The target was a DUF3617 family protein from Alphaproteobacteria. Its site lay mostly on β-strands and mixed aromatic side chains with glutamines and arginines.

Target sequence: MRRVLKLVAMVSAGAAVGLPAAAQAPELAMLGTLDKGAWTARIRPDGPTVRLCVRSGQEFIQMRHRQLNCDRFVVDDRAGEVTVQYTCRGHGYGRTSIRREGNRLVQIRSQGTEDGKPFSIDAEARYAGSC

Starting 93-residue minibinder: GKITRIIIWLEPLDEKDKKNKVFLPGEVERDEKGKIIKLDLYNAKDLDIKQIIKKADEAAKEAKKKGKRLGTKKFRDKKSGKTYKLEVVIVED

Folding the sequences together gives this model.
């Protein structure tokens, strides 16, 4: 009389599948949500108004050193606020935080040195129409 | 390679100073032998500069070991008694 004991060892093959790199938001994506066009930045408390033509939103990073192509390092990149350090060889450096209050309104804090002189900027920038 | 240039940011963590959101920028540059050839720390009059540089160097070395350019430390400044978040960025040349 037959009895066959089959021991079936189930080996759990954990497929160590390397997950594909998840699609990631572009670097500084929050700045890309800002309306394109002319913006005015009012520097507190009684400072001047600065006009910028905004295309990518990254134009706010260098409130000083505006005509220099500087090396940039993204310090923090959150949905509501970004922080970028920039270094301008021979001309100083800055650290700029940009906080979004809407697609047409940002708060800017920028500190650093420009040609040996410290600067500290606290500004509000608003969309102001077409360039 | 050796770390020759760092940029230092100090964020005050004491409640009074946090409302002002003032960062204290600084820079240290060293030659190939490790001698400081540039030292700028702004608004650091009441701070322990030697402690700041030591903490910045430690944070930079720890970051570099991890393949990163950004290092952070929290410390209490011995001279002022105030607490800071130190951020250091390694400048690559």
């Amino acid at each position: 009389m037959r009895r066959v004991l089959k021991l079936v060892a189930m080996v759990s093959a954990g497929a160590a599948v390397g997950l594909p790199a998840a699609a990631q938001a572009p670097e500084l994506a929050m700045l890309g949500t800002l309306d394109k066009g002319a913006w005015t930045a009012r520097i507190r408390p009684d400072g001047p108004t600065v006009r910028l033509c905004v295309r990518s939103g990254q134009e706010f990073i260098q409130m000083r050193h505006r005509q220099l192509n500087c090396d940039r390092f993204v310090v923090d990149d959150r949905a509501g606020e970004v922080t970028v350090q920039y270094t301008c060889r021979g001309h100083g450096y800055g650290r700029t935080s940009i906080r979004r209050e809407g697609n047409r309104l940002v708060q800017i804090r920028s500190q650093g040195t420009e040609d040996g002189k410290p600067f500290s900027i606290d500004a509000e920038a608003r969309y102001a129409g077409s360039c | 390679g050796k770390i020759t240039r760092i940029i230092i940011w100090l964020e005050p963590l004491d409640e009074k100073d946090k409302k002002n959101k003032v960062f204290l920028p600084g820079e240290v540059e060293r030659d190939e032998k490790g001698k400081i050839i540039k030292l700028d720390l702004y608004n650091a009059k009441d701070l322990d500069i030697k402690q700041i540089i030591k903490k910045a160097d430690e944070a930079a070395k720890e970051a570099k070991k991890k393949g990163k350019r950004l290092g952070t430390k929290k410390f209490r400044d011995k001279k002022s008694g105030k607490t800071y978040k130190l951020e250091v960025v390694i400048v690559e040349d």

Nothing was measured in a laboratory: every structure was predicted, and every effect was judged from the computed interface. Each variant was built on and compared with the incumbent, the best design up to that point.

The first variant changed binder Ile7, which lay on strand 1 against target Gln85 and Tyr93, to Val. Per the model, this probably impaired recognition of the target, and the starting design stayed. Valine reached both residues too, so the contacts did not explain the loss.

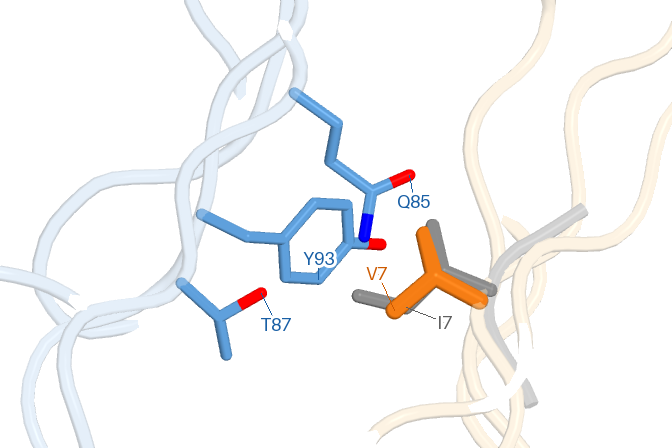
Ile7 to Val, with the old side chain gray, the new one orange, and target Gln85, Thr87 and Tyr93 blue. Each close-up shows one of several predicted models, with close polar atoms joined by dashes; only those that persist from model to model count as bonds in the text.

Phe23 to Leu was paired with Val91 to Glu. The loop phenylalanine touched target Arg95 and made a backbone hydrogen bond to Gln111; the strand 5 valine grazed target Thr87. The pair yielded a stronger predicted binder, which became the incumbent. Leu23 kept the old contacts and added packing against target Gln111, while Glu91 formed a salt bridge with target Arg89. Either could have contributed.

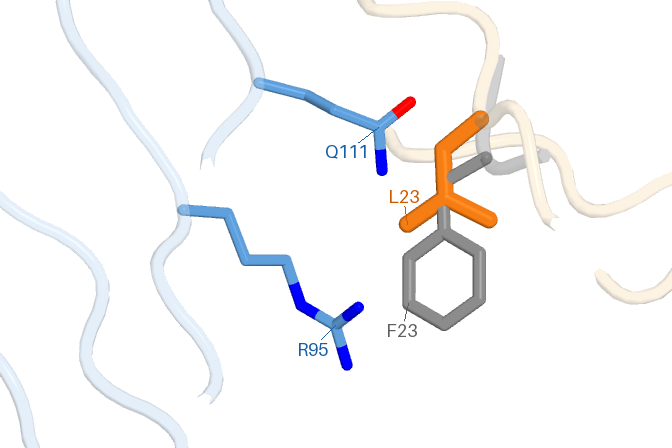
Phe23 to Leu, beside target Arg95 and Gln111.

Next came Leu23 to Thr with two strand 2 changes, Gly26 to Trp and Glu29 to Gln. Leu23 met target Arg95 and Gln111, the glycine backbone hydrogen-bonded to target Tyr93, and the glutamate skimmed target Arg89. These changes greatly weakened predicted binding and were dropped. Thr23 hydrogen-bonded to target Gln111 but lost the leucine's packing, and neither Trp26 nor Gln29 held a contact, leaving several possible causes.

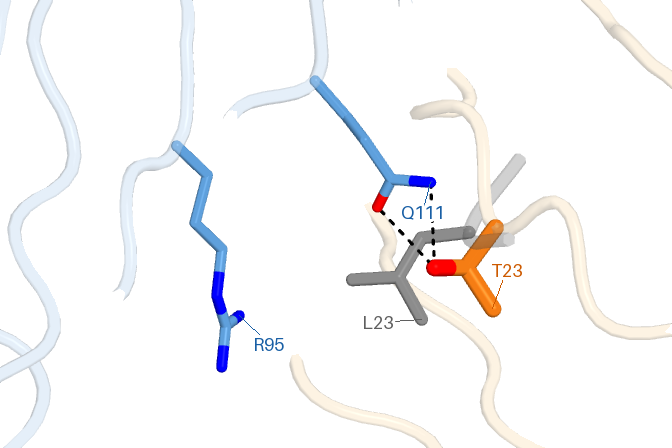
Leu23 to Thr, beside target Arg95 and Gln111.

Binder Pro25, on strand 2 against target Tyr93, and binder Val89, on strand 5 against target Phe73 and Gln85, both became Tyr. Modelled recognition was probably impaired, and the incumbent stood. Tyr25 added packing and a hydrogen bond at target Gly112, but Tyr89 traded target Gln85 for Thr87. Binder Ile7 and Trp9 also lost contacts with that glutamine, which may have outweighed the gain.

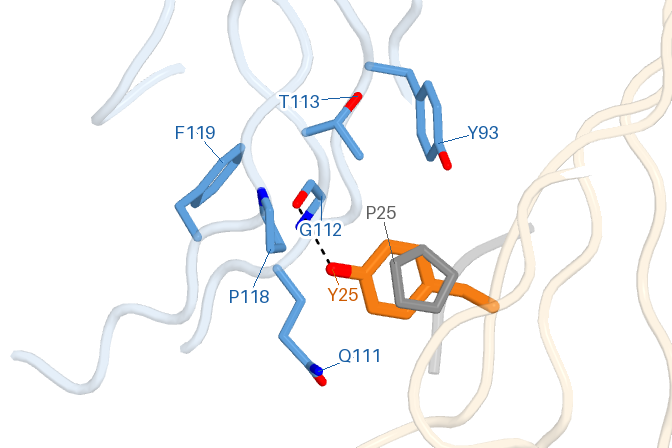
Pro25 to Tyr, near target Tyr93, Gly112 and Thr113.

Val22 to Lys, Arg69 to His and Leu70 to Val were combined. Loop residue Val22 brushed target Arg109 and Gln111, loop residue Arg69 rested on target Phe73, and Leu70 on strand 4 covered target Phe73 and Val75. The result was a much weaker predicted binder and was discarded. His69 still met target Phe73, but Val70 did not, and Lys22 made only glancing contacts. Thinner cover of the ring was one plausible cause.

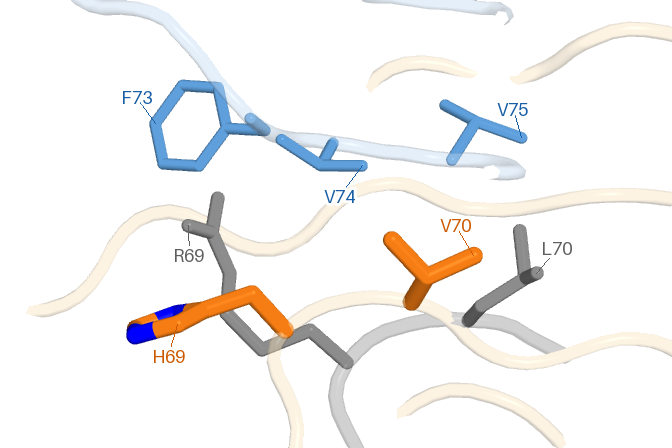
Leu70 to Val and Arg69 to His, near target Phe73 and Val75.

Binder Pro25, the neighbour of target Tyr93, was then changed to Phe alone. This strengthened predicted binding and was carried forward. The ring spanned target Tyr93 and Gly112, and binder Lys21 gained contact with target Arg109. Broader packing apparently outweighed losses that included the backbone hydrogen bond of binder Gly26. The earlier tyrosine pair may therefore have suffered from Tyr89 or from the hydroxyl of Tyr25.

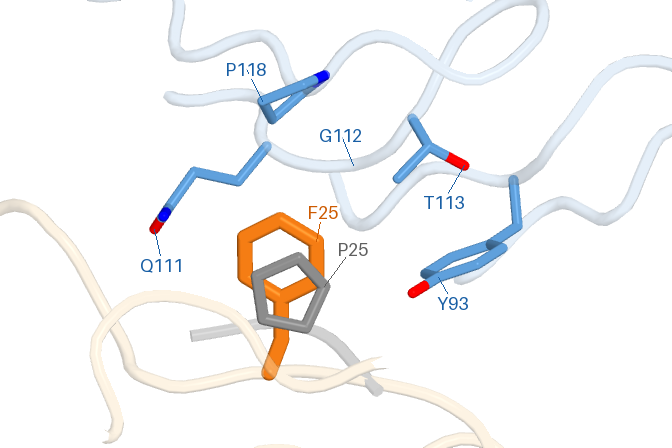
Pro25 to Phe, near target Tyr93, Gly112 and Thr113.

Binder Gly26, now only grazing target Tyr93, became Leu. Per the model, recognition was probably left intact, and the incumbent was retained. Leucine found no lasting contact, while binder Glu27 gained a hydrogen bond to target Tyr93 and some packing disappeared elsewhere, shifts that may have cancelled.

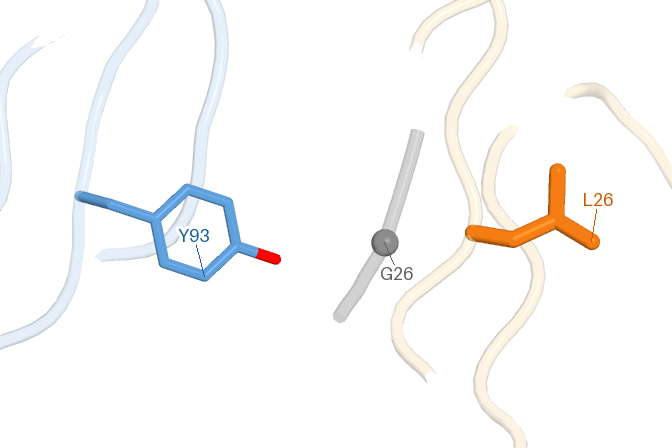
Gly26 to Leu, beside target Tyr93.

Arg69 to Leu altered the binder loop residue lying against target Phe73. It left a far weaker predicted binder and was not kept. Leucine still touched the ring, so that contact did not explain the result. The hydrogen bond from binder Trp9 to target Gln85 disappeared, suggesting a wider shift in how the binder sat.

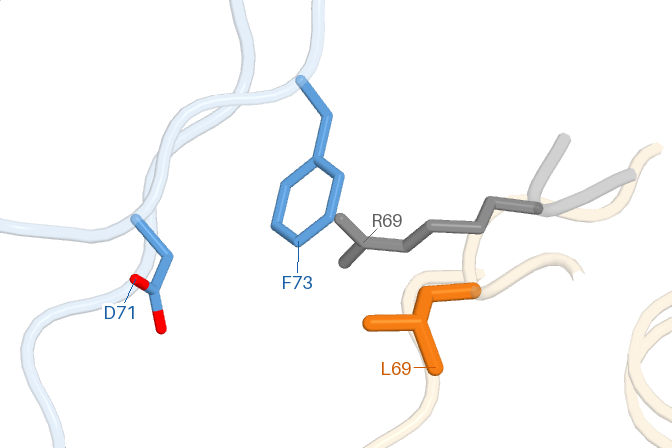
Arg69 to Leu, near target Asp71 and Phe73.

Another variant joined Arg5 to Ala, Glu27 to Asp and Arg69 to Lys. Arg5 on strand 1 skimmed target Thr87 and Tyr93, Glu27 on strand 2 leaned on that tyrosine, and Arg69 met target Phe73. The combination sharply weakened computed binding and was set aside. Ala5 lost contact, Asp27 added a hydrogen bond to target Tyr93, and Lys69 stayed against target Phe73. These modest differences did not account for so large a loss.

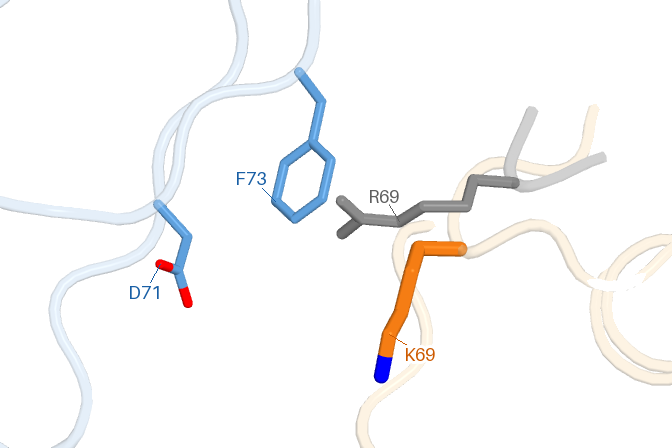
Arg69 to Lys, near target Asp71 and Phe73.

Binder Trp9, on strand 1, was changed to Asp. Its indole had hydrogen-bonded to target Gln85 and lain across Tyr93, Gly94, Arg95 and Gln111. By the model's estimate, this probably impaired recognition, so tryptophan stayed. Aspartate made a salt bridge with target Arg95 and a hydrogen bond to Gln111, but these apparently could not replace the broad ring.

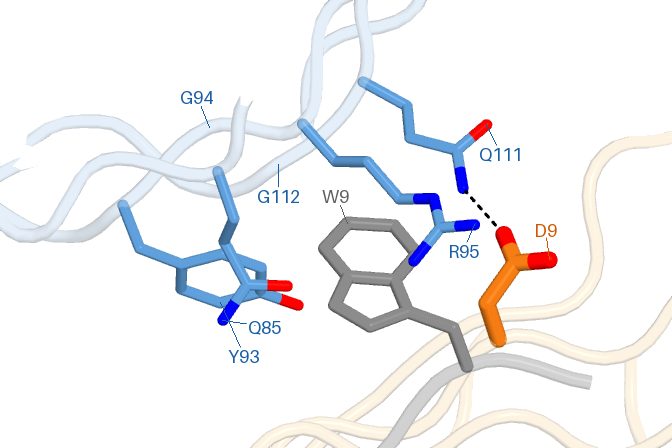
Trp9 to Asp, among target Gln85, Tyr93, Arg95 and Gln111.

Trp9 to Met replaced the same ring, alongside Asn20 to Asp at a loop position without steady contact and Val89 to Ile beside target Phe73 and Gln85. This left a much weaker binder in the prediction, and the incumbent held. Met9 reached only target Tyr93 and Arg95, Asp20 stayed free, and Ile89 kept the valine's partners. Losing the indole was a likely contributor, though it was not isolated.

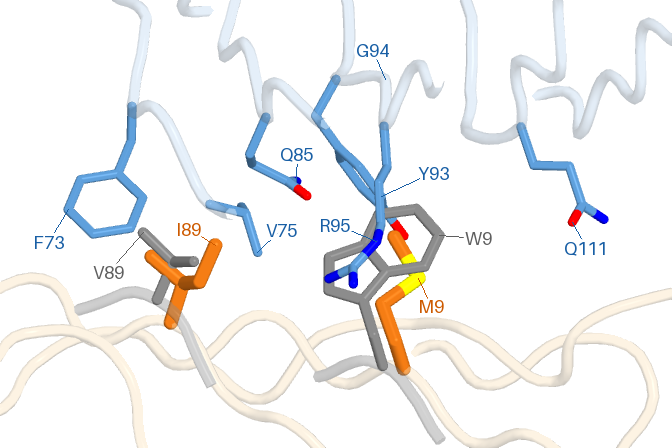
Trp9 to Met and Val89 to Ile, among target Phe73, Gln85, Tyr93 and Arg95.

Phe25 to Pro and Glu27 to Ile changed two binder residues touching target Tyr93, the first of which also reached Gly112. Together they greatly weakened predicted binding and were dropped. Both replacements met the tyrosine, but the contact with target Gly112 vanished, as did that between binder Lys21 and target Arg109. This fitted a reversal of the Phe25 gain, with the share of Ile27 unknown.

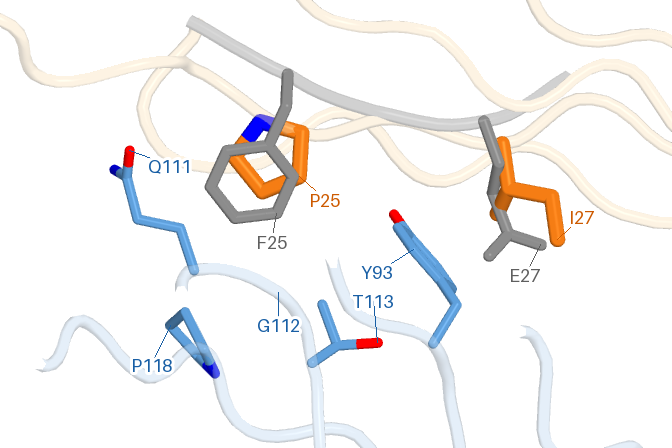
Phe25 to Pro and Glu27 to Ile, near target Tyr93 and Gly112.

Binder Ile7, against target Gln85 and Tyr93, was changed to Lys. The model suggested that recognition was probably preserved, and isoleucine remained. Lysine contacted both residues, presumably through its long hydrocarbon stem. Given the valine result, reach may have mattered more here than a wholly nonpolar side chain.

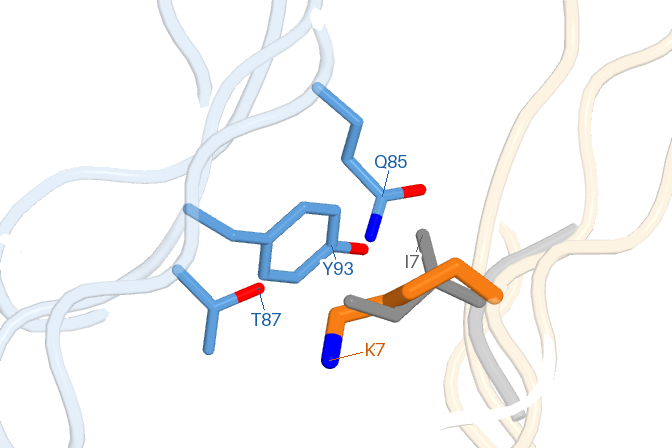
Ile7 to Lys, beside target Gln85, Thr87 and Tyr93.

Phe25 to Ile came with Glu91 to Asp. The phenylalanine spanned target Tyr93 and Gly112, whereas the glutamate by now only brushed target Thr87 and Arg89. The pair gave a far weaker modelled binder and was discarded. Ile25 held no contact, Asp91 grazed target Thr87, and the backbone bond to target Gln111 passed from binder Leu23 to its neighbours. Removing the ring may have let the loop slip.

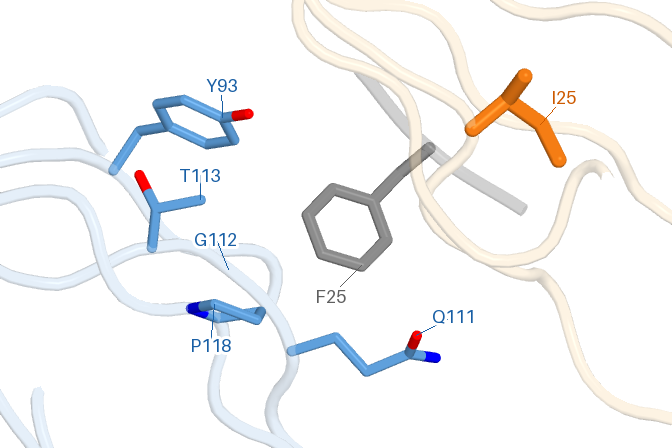
Phe25 to Ile, near target Tyr93, Gln111 and Gly112.

Trp9 to Val and Leu70 to Val involved the binder's indole, lying between target Gln85 and Gln111, and its leucine on target Phe73. These changes severely weakened predicted binding and were not adopted. The model could not place this binder reliably, so no new contacts could be read. Shrinking both side chains plausibly removed too much packing surface.

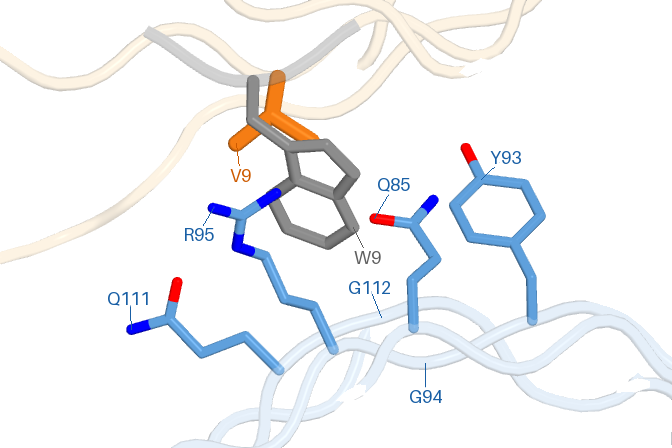
Trp9 to Val, with target Gln85, Tyr93, Arg95 and Gln111.

Trp9 to Tyr, made alone, put a different aromatic ring at the position bonded to target Gln85. Per the model, it probably impaired recognition, and the incumbent stayed. Tyrosine retained only the contact with target Arg95, suggesting that the indole's size and hydrogen-bond geometry mattered beyond aromatic character.

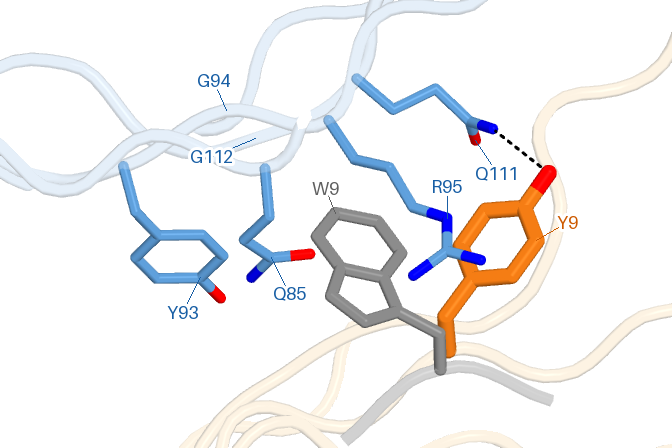
Trp9 to Tyr, among target Gln85, Tyr93, Arg95 and Gln111.

Leu24 to Pro, Glu27 to Asp and Val28 to Glu covered the binder loop and adjoining strand 2. Only Glu27 had a steady partner, target Tyr93. The result was a stronger predicted binder and became the incumbent. Asp27 both touched and hydrogen-bonded to that tyrosine, and binder Glu11 gained a salt bridge with target Arg95. Pro24 and Glu28 made no lasting contact, although proline may have stiffened the loop. Asp27 had also appeared in a much poorer variant, and no single change could be credited.

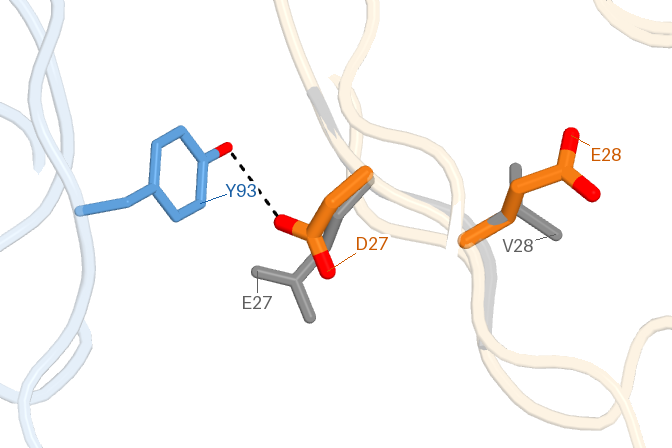
Glu27 to Asp and Val28 to Glu, with target Tyr93.

Val22 to Asp was paired with Glu91 to Gln. The valine lightly touched target Arg109, Gln111 and Ser120, and the glutamate skimmed target Thr87. Predicted binding was left about as it was, so neither was kept. Asp22 formed a salt bridge with target Arg109 and a hydrogen bond to Ser120, while Gln91 lost contact. The cost of shedding water, or the second change, may have offset the new bonds.

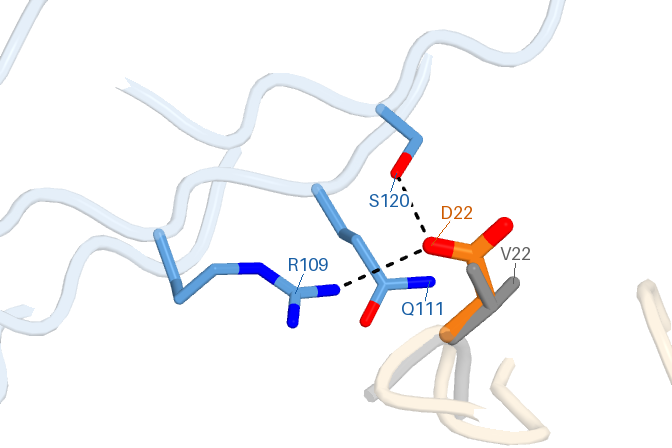
Val22 to Asp, near target Arg109, Gln111 and Ser120.

Leu23 to Phe, Asp27 to Glu and Glu91 to Val restored three starting residues. The outgoing residues had, respectively, a backbone bond to target Gln111, a hydrogen bond to target Tyr93 and slight contact with target Thr87. In the model, recognition was probably greatly impaired, and the incumbent stood. Phe23 disengaged, Glu27 and Val91 made only marginal contacts, and binder Phe25 lost target Tyr93. The loop and strand 2 seemed to have loosened together.

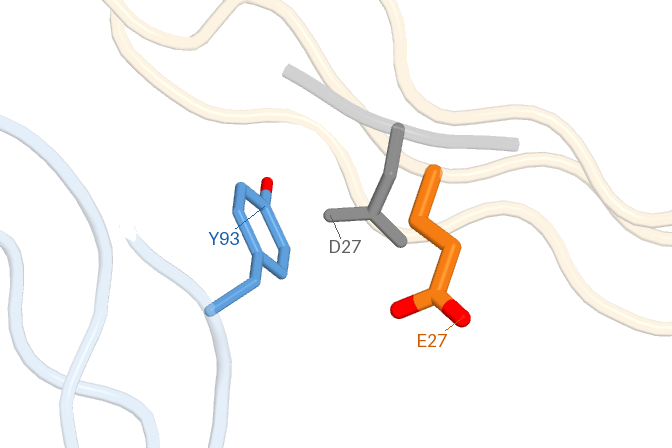
Asp27 to Glu, beside target Tyr93.

The best design overall carried Phe23 to Leu, Leu24 to Pro, Pro25 to Phe, Glu27 to Asp, Val28 to Glu and Val91 to Glu. It was predicted to bind far better than the start, with a confidently modelled interface.

Final sequence: GKITRIIIWLEPLDEKDKKNKVLPFGDEERDEKGKIIKLDLYNAKDLDIKQIIKKADEAAKEAKKKGKRLGTKKFRDKKSGKTYKLEVVIEED

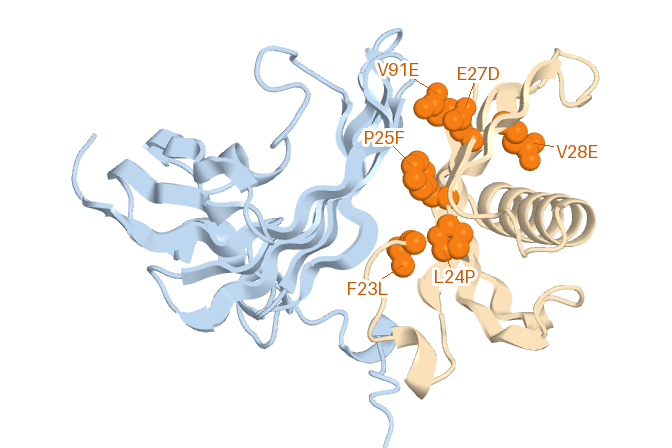
The final complex, with the target pale blue, the binder pale orange, and side chains that differ from the start as orange spheres.

The predictions favored two large aromatic side chains around target Tyr93. Binder Trp9 also reached target Arg95 and Gln111 and hydrogen-bonded to Gln85, while binder Phe25 extended to target Gly112 and Thr113. Nearby, binder Leu23 supplied a backbone bond to target Gln111 and binder Asp27 a hydrogen bond to target Tyr93, though both were favored only within combinations. Binder position 7 suited Ile or Lys better than the shorter Val.

In the preferred model, binder Arg69, Leu70 and Val89 surrounded target Phe73. Binder Glu11 and Glu87 paired with target Arg95, and binder Tyr42 lay against target Thr113 and Pro118, but those three binder positions were never varied. The predictions argued against shrinking Trp9 or replacing Arg69 and, from combined changes only, against removing the Phe25 ring, shortening Leu70 or enlarging Val89. They favored keeping broad packing across the target's strands, since a new salt bridge did not reliably improve a design.